A methionine on a β-strand, with valines nearby, marks the site considered here on an unannotated protein from an Actinomycetes bacterium. The sequence shown may be just one domain of that protein, and the binder is a nanobody (VHH).

Target: MITMITKSGATNQIPCVGGVVVHEGKLLIVRRANEPGAGRWSIPGGRVEPGETHSQACVREVYEETGVEVMAGRILGSVERPSPSGGTYSIDDFSCVLVGPAQLTAGDDADEARWVTLSELESLPTVDGLLTELKSWYVFDSMV

Starting nanobody: EVQLVESGGGLVQAGGSLRLSCVASGITVEDSALAWYRQPPGNERDWVATILDDEIYYADSVKGRFTVSRDNAKNTLYLQMNSLEPEDTATYYCWDFYNQIWGQGTLVTVSS

The two are predicted to dock like this:
Amino acid sequence: MITMITKSGATNQIPCVGGVVVHEGKLLIVRRANEPGAGRWSIPGGRVEPGETHSQACVREVYEETGVEVMAGRILGSVERPSPSGGTYSIDDFSCVLVGPAQLTAGDDADEARWVTLSELESLPTVDGLLTELKSWYVFDSMV
Amino acid sequence: EVQLVESGGGLVQAGGSLRLSCVASGITVEDSALAWYRQPPGNERDWVATILDDEIYYADSVKGRFTVSRDNAKNTLYLQMNSLEPEDTATYYCWDFYNQIWGQGTLVTVSS
Repeated sequence: MITMITKSGATNQIPCVGGVVVHEGKLLIVRRANEPGAGRWSIPGGRVEPGETHSQACVREVYEETGVEVMAGRILGSVERPSPSGGTYSIDDFSCVLVGPAQLTAGDDADEARWVTLSELESLPTVDGLLTELKSWYVFDSMV
Repeated sequence: EVQLVESGGGLVQAGGSLRLSCVASGITVEDSALAWYRQPPGNERDWVATILDDEIYYADSVKGRFTVSRDNAKNTLYLQMNSLEPEDTATYYCWDFYNQIWGQGTLVTVSS
């Protein structure tokens, strides 16, 4: 299976995850260091690595980018995004639960991590589609 | 409508014990991700413990003294607090991660 070579384009799926973490009416977000979307804010997340489940990847990415310990709870939904290399990111987003303190720790790969209110989030340059997707999953109802 | 109602707070001497209850409606505690938080007077809320899928996680400051449990028949989450110290004085809140709902809180005061 690994020996199969896909052509550039829509047939190449890249499994990814995102973590929705809400605490005291604030959403956990990170500023992306790398393309796509460098300099824009998003929920923590990244690629699923060989040998891990999507839930495990979500837990790892949230911790690596923010220092926050979570468990991945229920899946909220999935989105697809074009990849710069011509494939498609297939992103599963989880509702995450805190299993540790909410204190943030900046890492080398994350430019910044923040807890933001809805009002603050709406004023930030976020990745395309983020606000619409969070609204569709009723995340903002819980941030009031 | 999801509601969480805490009870069992009160005044207790240092070294004493209390059990807090969080009665839930609109959800099933067995199938939920729930937590205890506390807010000391004049401070922000602090995480105390989380229960998800029968796994229980505790803040370092309460490990060995506090125990979370559930009674699924009563749809209730408990926090057993032993060896209480004045620093445990706070309003204690039950939290539902999936619905993002707080209870009203119950005040615990630990006197010297």

All structures and binding effects described here come from computation, not from measurement. Residues are numbered sequentially along each chain, with no antibody numbering scheme.

In the starting model, the nanobody's CDR2 loop meets target Met71 through Leu52 and Tyr57, and its Thr50 hydrogen-bonds to the backbone of target Leu98. Ala33 of CDR1 and Phe97 of CDR3 rest against target Val97. Further along CDR3, Tyr98 lies on target Gly73 and Arg74, while Gln100 touches target Val22 and Ser142. The framework takes part as well, with Tyr37 on target His23, Trp102 on target Glu24, and Trp47 along target Val99, Gly100 and Pro101.

Each candidate is made from, and compared with, the best design so far, called the reference. The starting nanobody is the first reference.

## Candidate 1: Y57M/Q100F

Here's the takeaway for Y57M/Q100F: predicted binding deteriorates sharply. In the reference, binder Tyr57 lies against target Met71 and Val99, and binder Gln100 against target Val22 and Ser142. The mutations exchange the first for a flexible chain and the second for a bulky nonpolar ring, after which the nanobody cannot be placed on the target with confidence. There are thus no new contacts to inspect, and the loss cannot be assigned to either mutation alone.

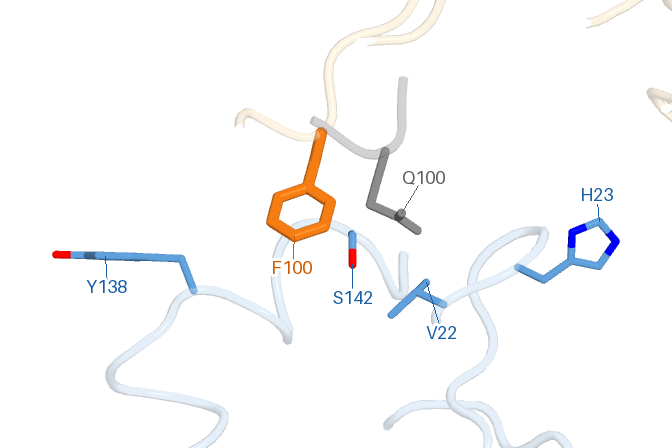
The binder's Q100F mutation, with the old side chain in gray, the new one in orange, and target Val22, His23, Tyr138 and Ser142 in blue. Throughout, dashed lines are the polar contacts of just the one model drawn; the text counts only contacts that most of the models share.

## Candidate 2: F97E

Here F97E greatly lowers predicted binding. The ring of binder Phe97 sits on target Val97 and Leu98, whereas the glutamate variant yields no reliable model of the complex. A likely reason is that a carboxylate must shed water to approach these nonpolar side chains and receives no compensating charge from them. The reference is unchanged.

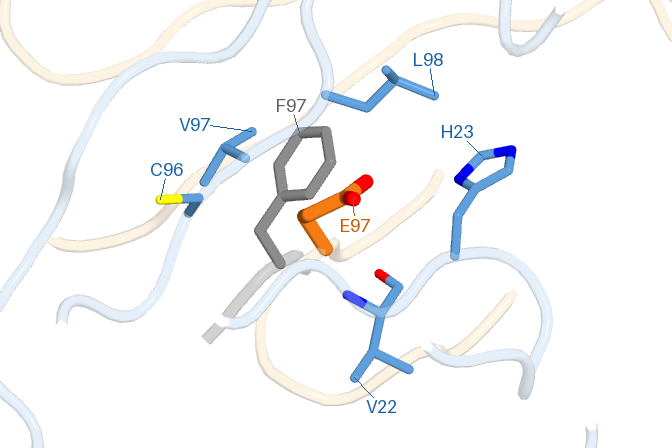
The binder's F97E mutation beside target Val22, His23, Cys96, Val97 and Leu98.

## Candidate 3: A33M/Y57F

With A33M/Y57F, the modelled hold of the binder on the target loosens markedly. Binder Ala33 already reaches target Val97 with only a methyl group, so methionine may be too long for the space. At binder position 57, phenylalanine retains the ring that lay on target Met71 and Val99 but lacks the hydroxyl. No dependable binding arrangement emerges, and because the mutations come together, crowding remains only a possibility.

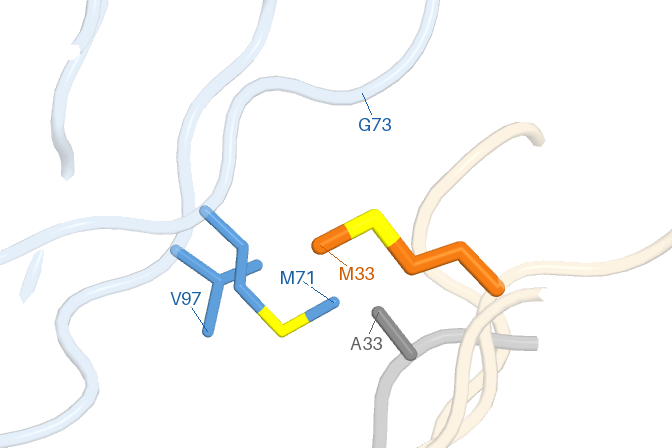
The binder's A33M mutation with target Met71, Gly73 and Val97.

## Candidate 4: Y57N/F97Y

The takeaway for Y57N/F97Y is that computed binding deteriorates severely. Asparagine removes the binder's aromatic surface facing target Met71 and Val99, while tyrosine adds a hydroxyl to the ring facing target Val97 and Leu98. Either could disturb the packing, but the nanobody's position becomes too uncertain to tell. The starting design remains the reference.

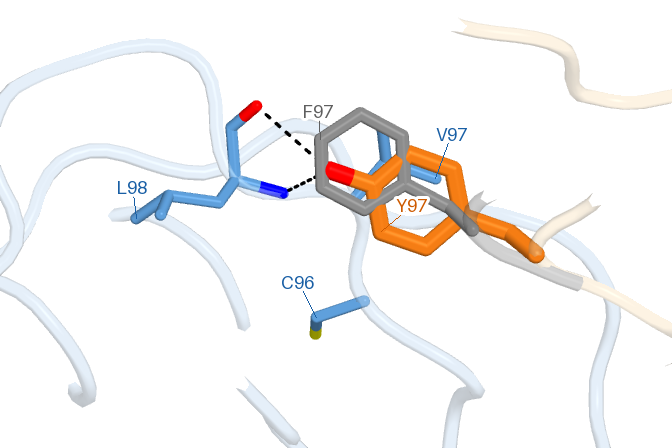
The binder's F97Y mutation near target Cys96, Val97 and Leu98.

## Candidate 5: S32A/F97N

Here S32A/F97N raises predicted binding substantially. Binder residue 32 makes no persistent target contact as either serine or alanine. Binder Asn97 gives up the phenylalanine's contact with target Leu98, stays against target Val97, and forms a hydrogen bond to the backbone of target Cys96. Elsewhere, binder Arg45 gains a salt bridge with target Glu24, and binder Thr50 now touches target Val97.

A strand with nonpolar side chains still has a polar backbone, which a small neutral amide can pair with. This makes F97N the more plausible source of the gain, although the candidate does not separate the two mutations. Both are carried into the new reference.

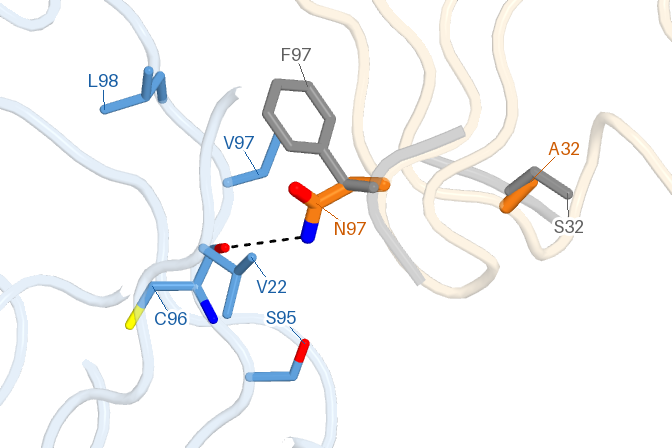
The binder's S32A/F97N mutations with target Val22, Ser95, Cys96, Val97 and Leu98.

## Candidate 6: T28I/E55S

With T28I/E55S, the binder's hold is predicted to loosen considerably. Binder residue 28 has no lasting contact with the target before or after mutation. Binder Glu55 leans on target Met71 in the reference, and the shorter serine loses that contact. The salt bridge from binder Arg45 to target Glu24 also disappears, as does the packing of binder Thr50 on target Val97. Shortening residue 55 may unsettle the interface, though an indirect effect of T28I on CDR1 is also possible. Neither mutation is kept.

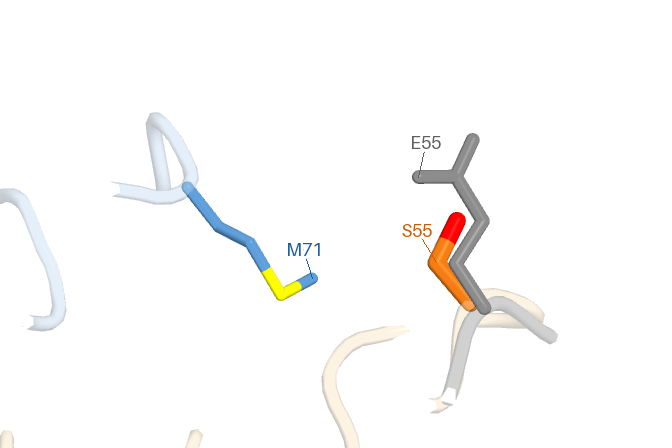
The binder's E55S mutation next to target Met71.

## Candidate 7: Y57H

For Y57H, the takeaway is that predicted binding improves. Binder His57 touches target Met71 and Val99, just as the tyrosine did, and binder Thr50 now reaches target Met71 too. The smaller ring may preserve a flat packing surface while letting CDR2 settle closer. The earlier replacements at this position each came with a second mutation, so they cannot show whether a ring is required. Y57H joins the reference.

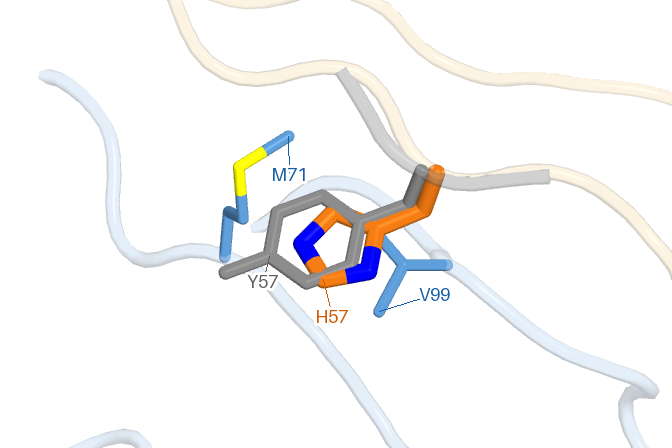
The binder's Y57H mutation with target Met71 and Val99.

## Candidate 8: L52R/E55Y

Here L52R/E55Y lowers computed binding steeply. Binder Leu52 and Glu55 both contact target Met71 in the reference, but the mutant has no trustworthy placement on the target. A long charged chain and a large ring may be more than the space around the methionine can accommodate. Their separate effects are unknown, and both are discarded.

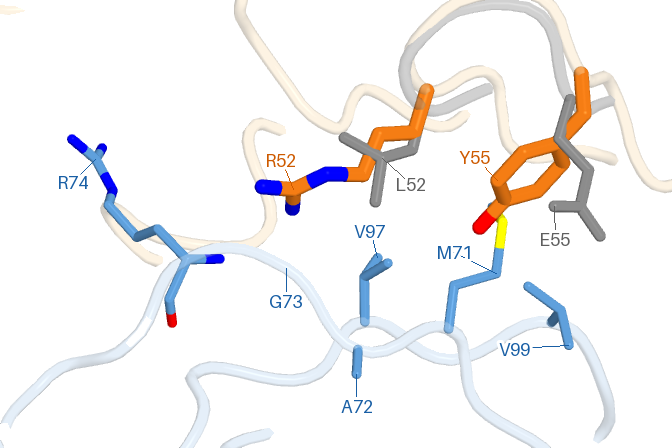
The binder's L52R/E55Y mutations, laid onto the reference's pose, with target Met71, Ala72, Gly73, Arg74, Val97 and Val99.

## Candidate 9: Y98T

With Y98T, the predicted hold on the target tightens. Binder Tyr98 lies across target Gly73, Arg74 and Ser95 and hydrogen-bonds to the backbone of that arginine. Threonine trades these contacts for a backbone hydrogen bond with target Ser142. Its neighbours adjust as well: binder Trp95 gains contact with target His23 and Glu24, and binder Gln100 leaves target Ser142 and meets target His23. The salt bridge between binder Arg45 and target Glu24 is lost.

The smaller side chain seems to let CDR3 fit better around target His23, outweighing what is given up. Y98T is carried forward.

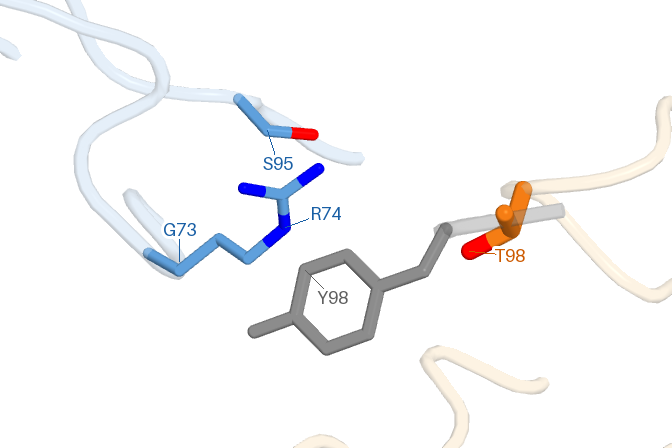
The binder's Y98T mutation beside target Gly73, Arg74 and Ser95.

## Candidate 10: T50V

Here's the takeaway for T50V: modelled binding deteriorates greatly. Valine has nearly the shape of threonine and keeps the packing on target Met71, Val97 and Val99. However, it carries a methyl in place of the hydroxyl, and the hydrogen bond to the backbone of target Leu98 vanishes. Renewed contact between binder Gln100 and target Ser142 does not make up the difference. So close a match in shape points to the hydrogen bond as the cause, and the reference keeps Thr50.

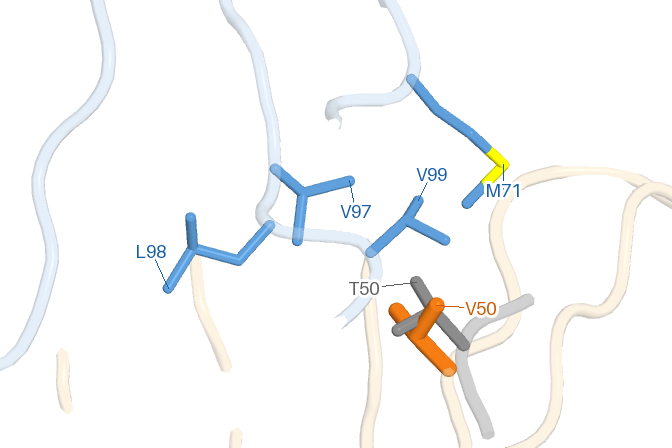
The binder's T50V mutation among target Met71, Val97, Leu98 and Val99.

## Candidate 11: Q100G

Here Q100G sharply lowers expected binding. In the current reference, binder Gln100 hydrogen-bonds to the backbone of target Val22, Glu24 and Gly25 while resting on target Val22 and His23. Glycine maintains none of this, and binder Trp95 also loses touch with target Glu24. The glutamine appears to anchor this part of CDR3, and glycine's flexibility may add to the cost. The reference stands.

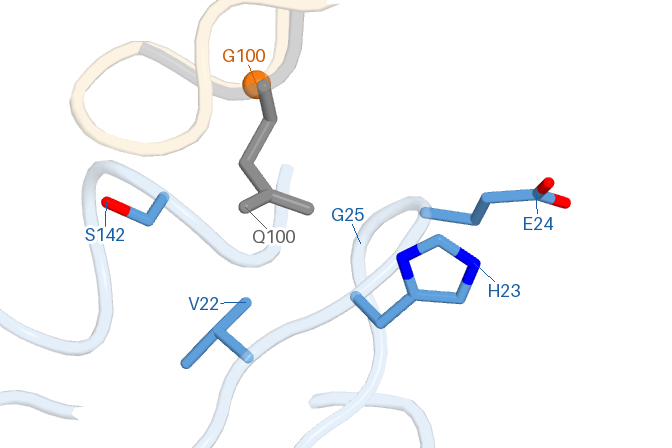
The binder's Q100G mutation with target Val22, His23, Glu24, Gly25 and Ser142.

## Candidate 12: I51F

With I51F, the computed hold becomes much looser. Binder Ile51 only grazes target Met71, and phenylalanine makes no stable contact; binder Thr50 also loses its packing on that methionine. These small changes do not account well for so large an effect. The ring may distort the base of CDR2 from within the nanobody, and the mutation is dropped.

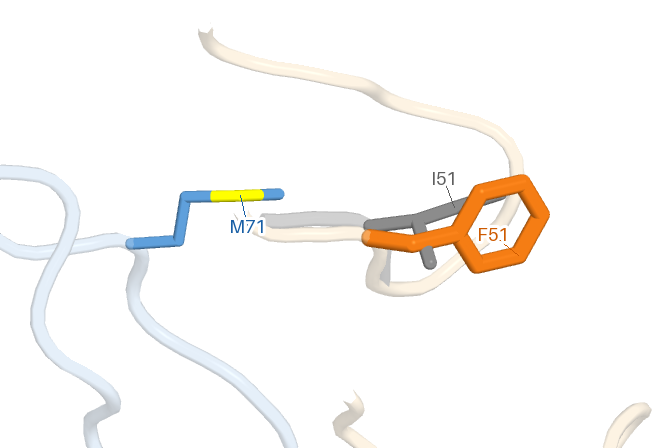
The binder's I51F mutation near target Met71.

## Candidate 13: E55V

The takeaway for E55V is that predicted binding holds about steady. Valine rests against target Met71, as glutamate does. This suggests that binder position 55 contributes through the carbon atoms of its side chain and has little need of a negative charge. With no clear gain, the reference retains Glu55.

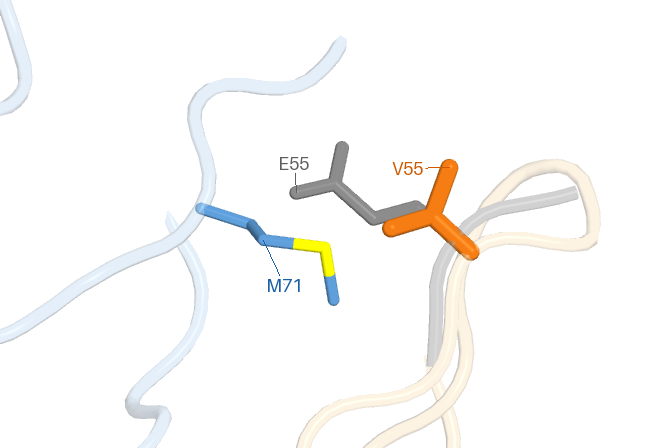
The binder's E55V mutation beside target Met71.

## Candidate 14: N97E

Here N97E lowers predicted binding by a wide margin. Glutamate still touches target Val97 but loses the asparagine's hydrogen bond to the backbone of target Cys96. The disturbance spreads to binder Thr50, which loses its bond to the backbone of target Leu98 and its packing on target Met71 and Val97. Glutamate has now fared poorly at this position in two backgrounds, probably because a flexible charged chain is ill suited to this stretch of strand. The binder keeps Asn97.

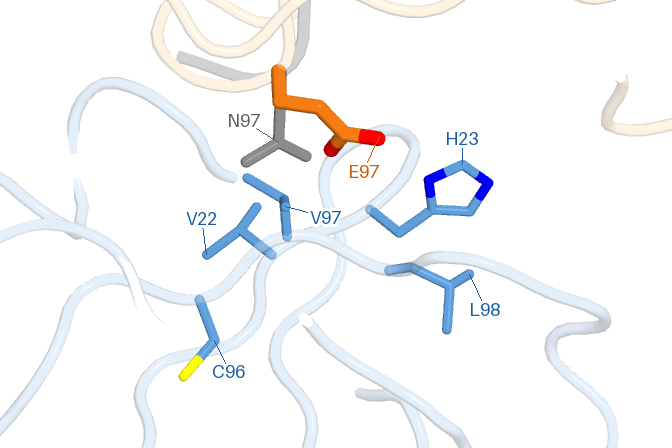
The binder's N97E mutation with target Val22, His23, Cys96, Val97 and Leu98.

## Candidate 15: L52N

With L52N, the binder's modelled hold on the target loosens. Asparagine contacts target Met71, as leucine does, but binder Thr50 no longer reaches that residue. Although similar in size to leucine, a polar amide is presumably a poorer partner for methionine, and it gains no hydrogen bond to the target in return. Leu52 stays in the reference.

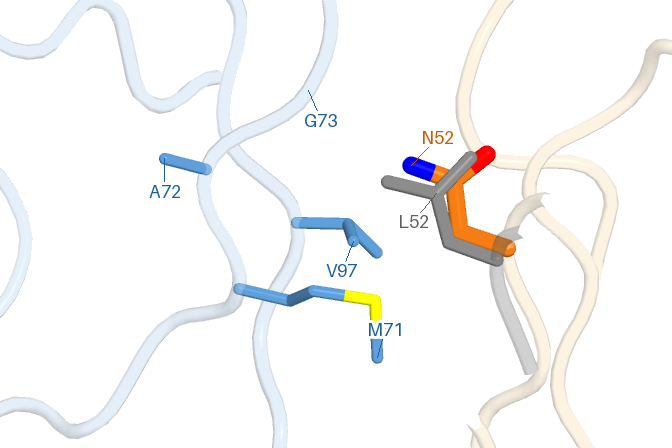
The binder's L52N mutation with target Met71, Ala72, Gly73 and Val97.

## The resulting design

The best design overall is candidate 9, which carries S32A/Y57H/F97N/Y98T. It is predicted to bind far better than the starting nanobody, and its interface is modelled with confidence.

Final nanobody: EVQLVESGGGLVQAGGSLRLSCVASGITVEDAALAWYRQPPGNERDWVATILDDEIHYADSVKGRFTVSRDNAKNTLYLQMNSLEPEDTATYYCWDNTNQIWGQGTLVTVSS

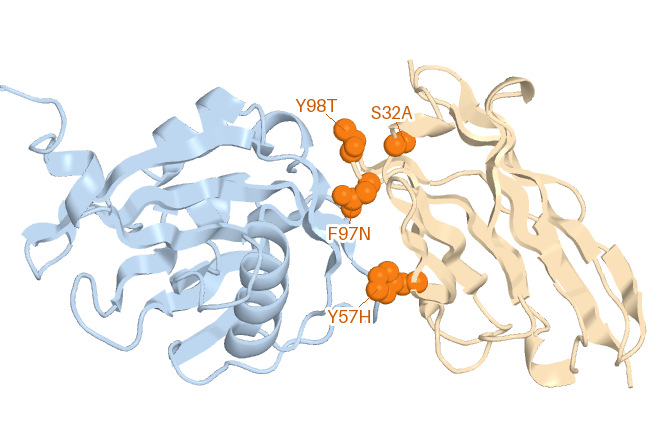
The whole final complex, with the target in pale blue, the binder in pale orange, and the side chains that differ from the start as orange spheres.

The predictions favor a binder that reaches this target's backbone with neutral polar side chains. Binder Thr50 bonds to target Leu98, binder Asn97 to target Cys96, and binder Gln100 to target Val22, Glu24 and Gly25. At binder position 98, the small threonine is preferred to tyrosine, apparently because it allows a better fit around target His23.

Around these bonds, the models favor compact packing. Target Met71 is served by a nonpolar leucine at binder position 52, a small histidine ring at 57, and either glutamate or valine at 55. Binder Ala33 meets target Val97, and the binder's aromatic Tyr37, Trp47, Trp95 and Trp102 complete the interface, though no candidate tests them.

The binder changes that the predictions argue against are glutamate at 97, loss of the hydroxyl at 50 or of the side chain at 100, a bulky ring at 51, and a polar amide at 52. Enlarging residue 33, crowding target Met71 with large side chains, and shortening residue 55 to serine also look unfavorable, although that evidence comes only from paired mutations.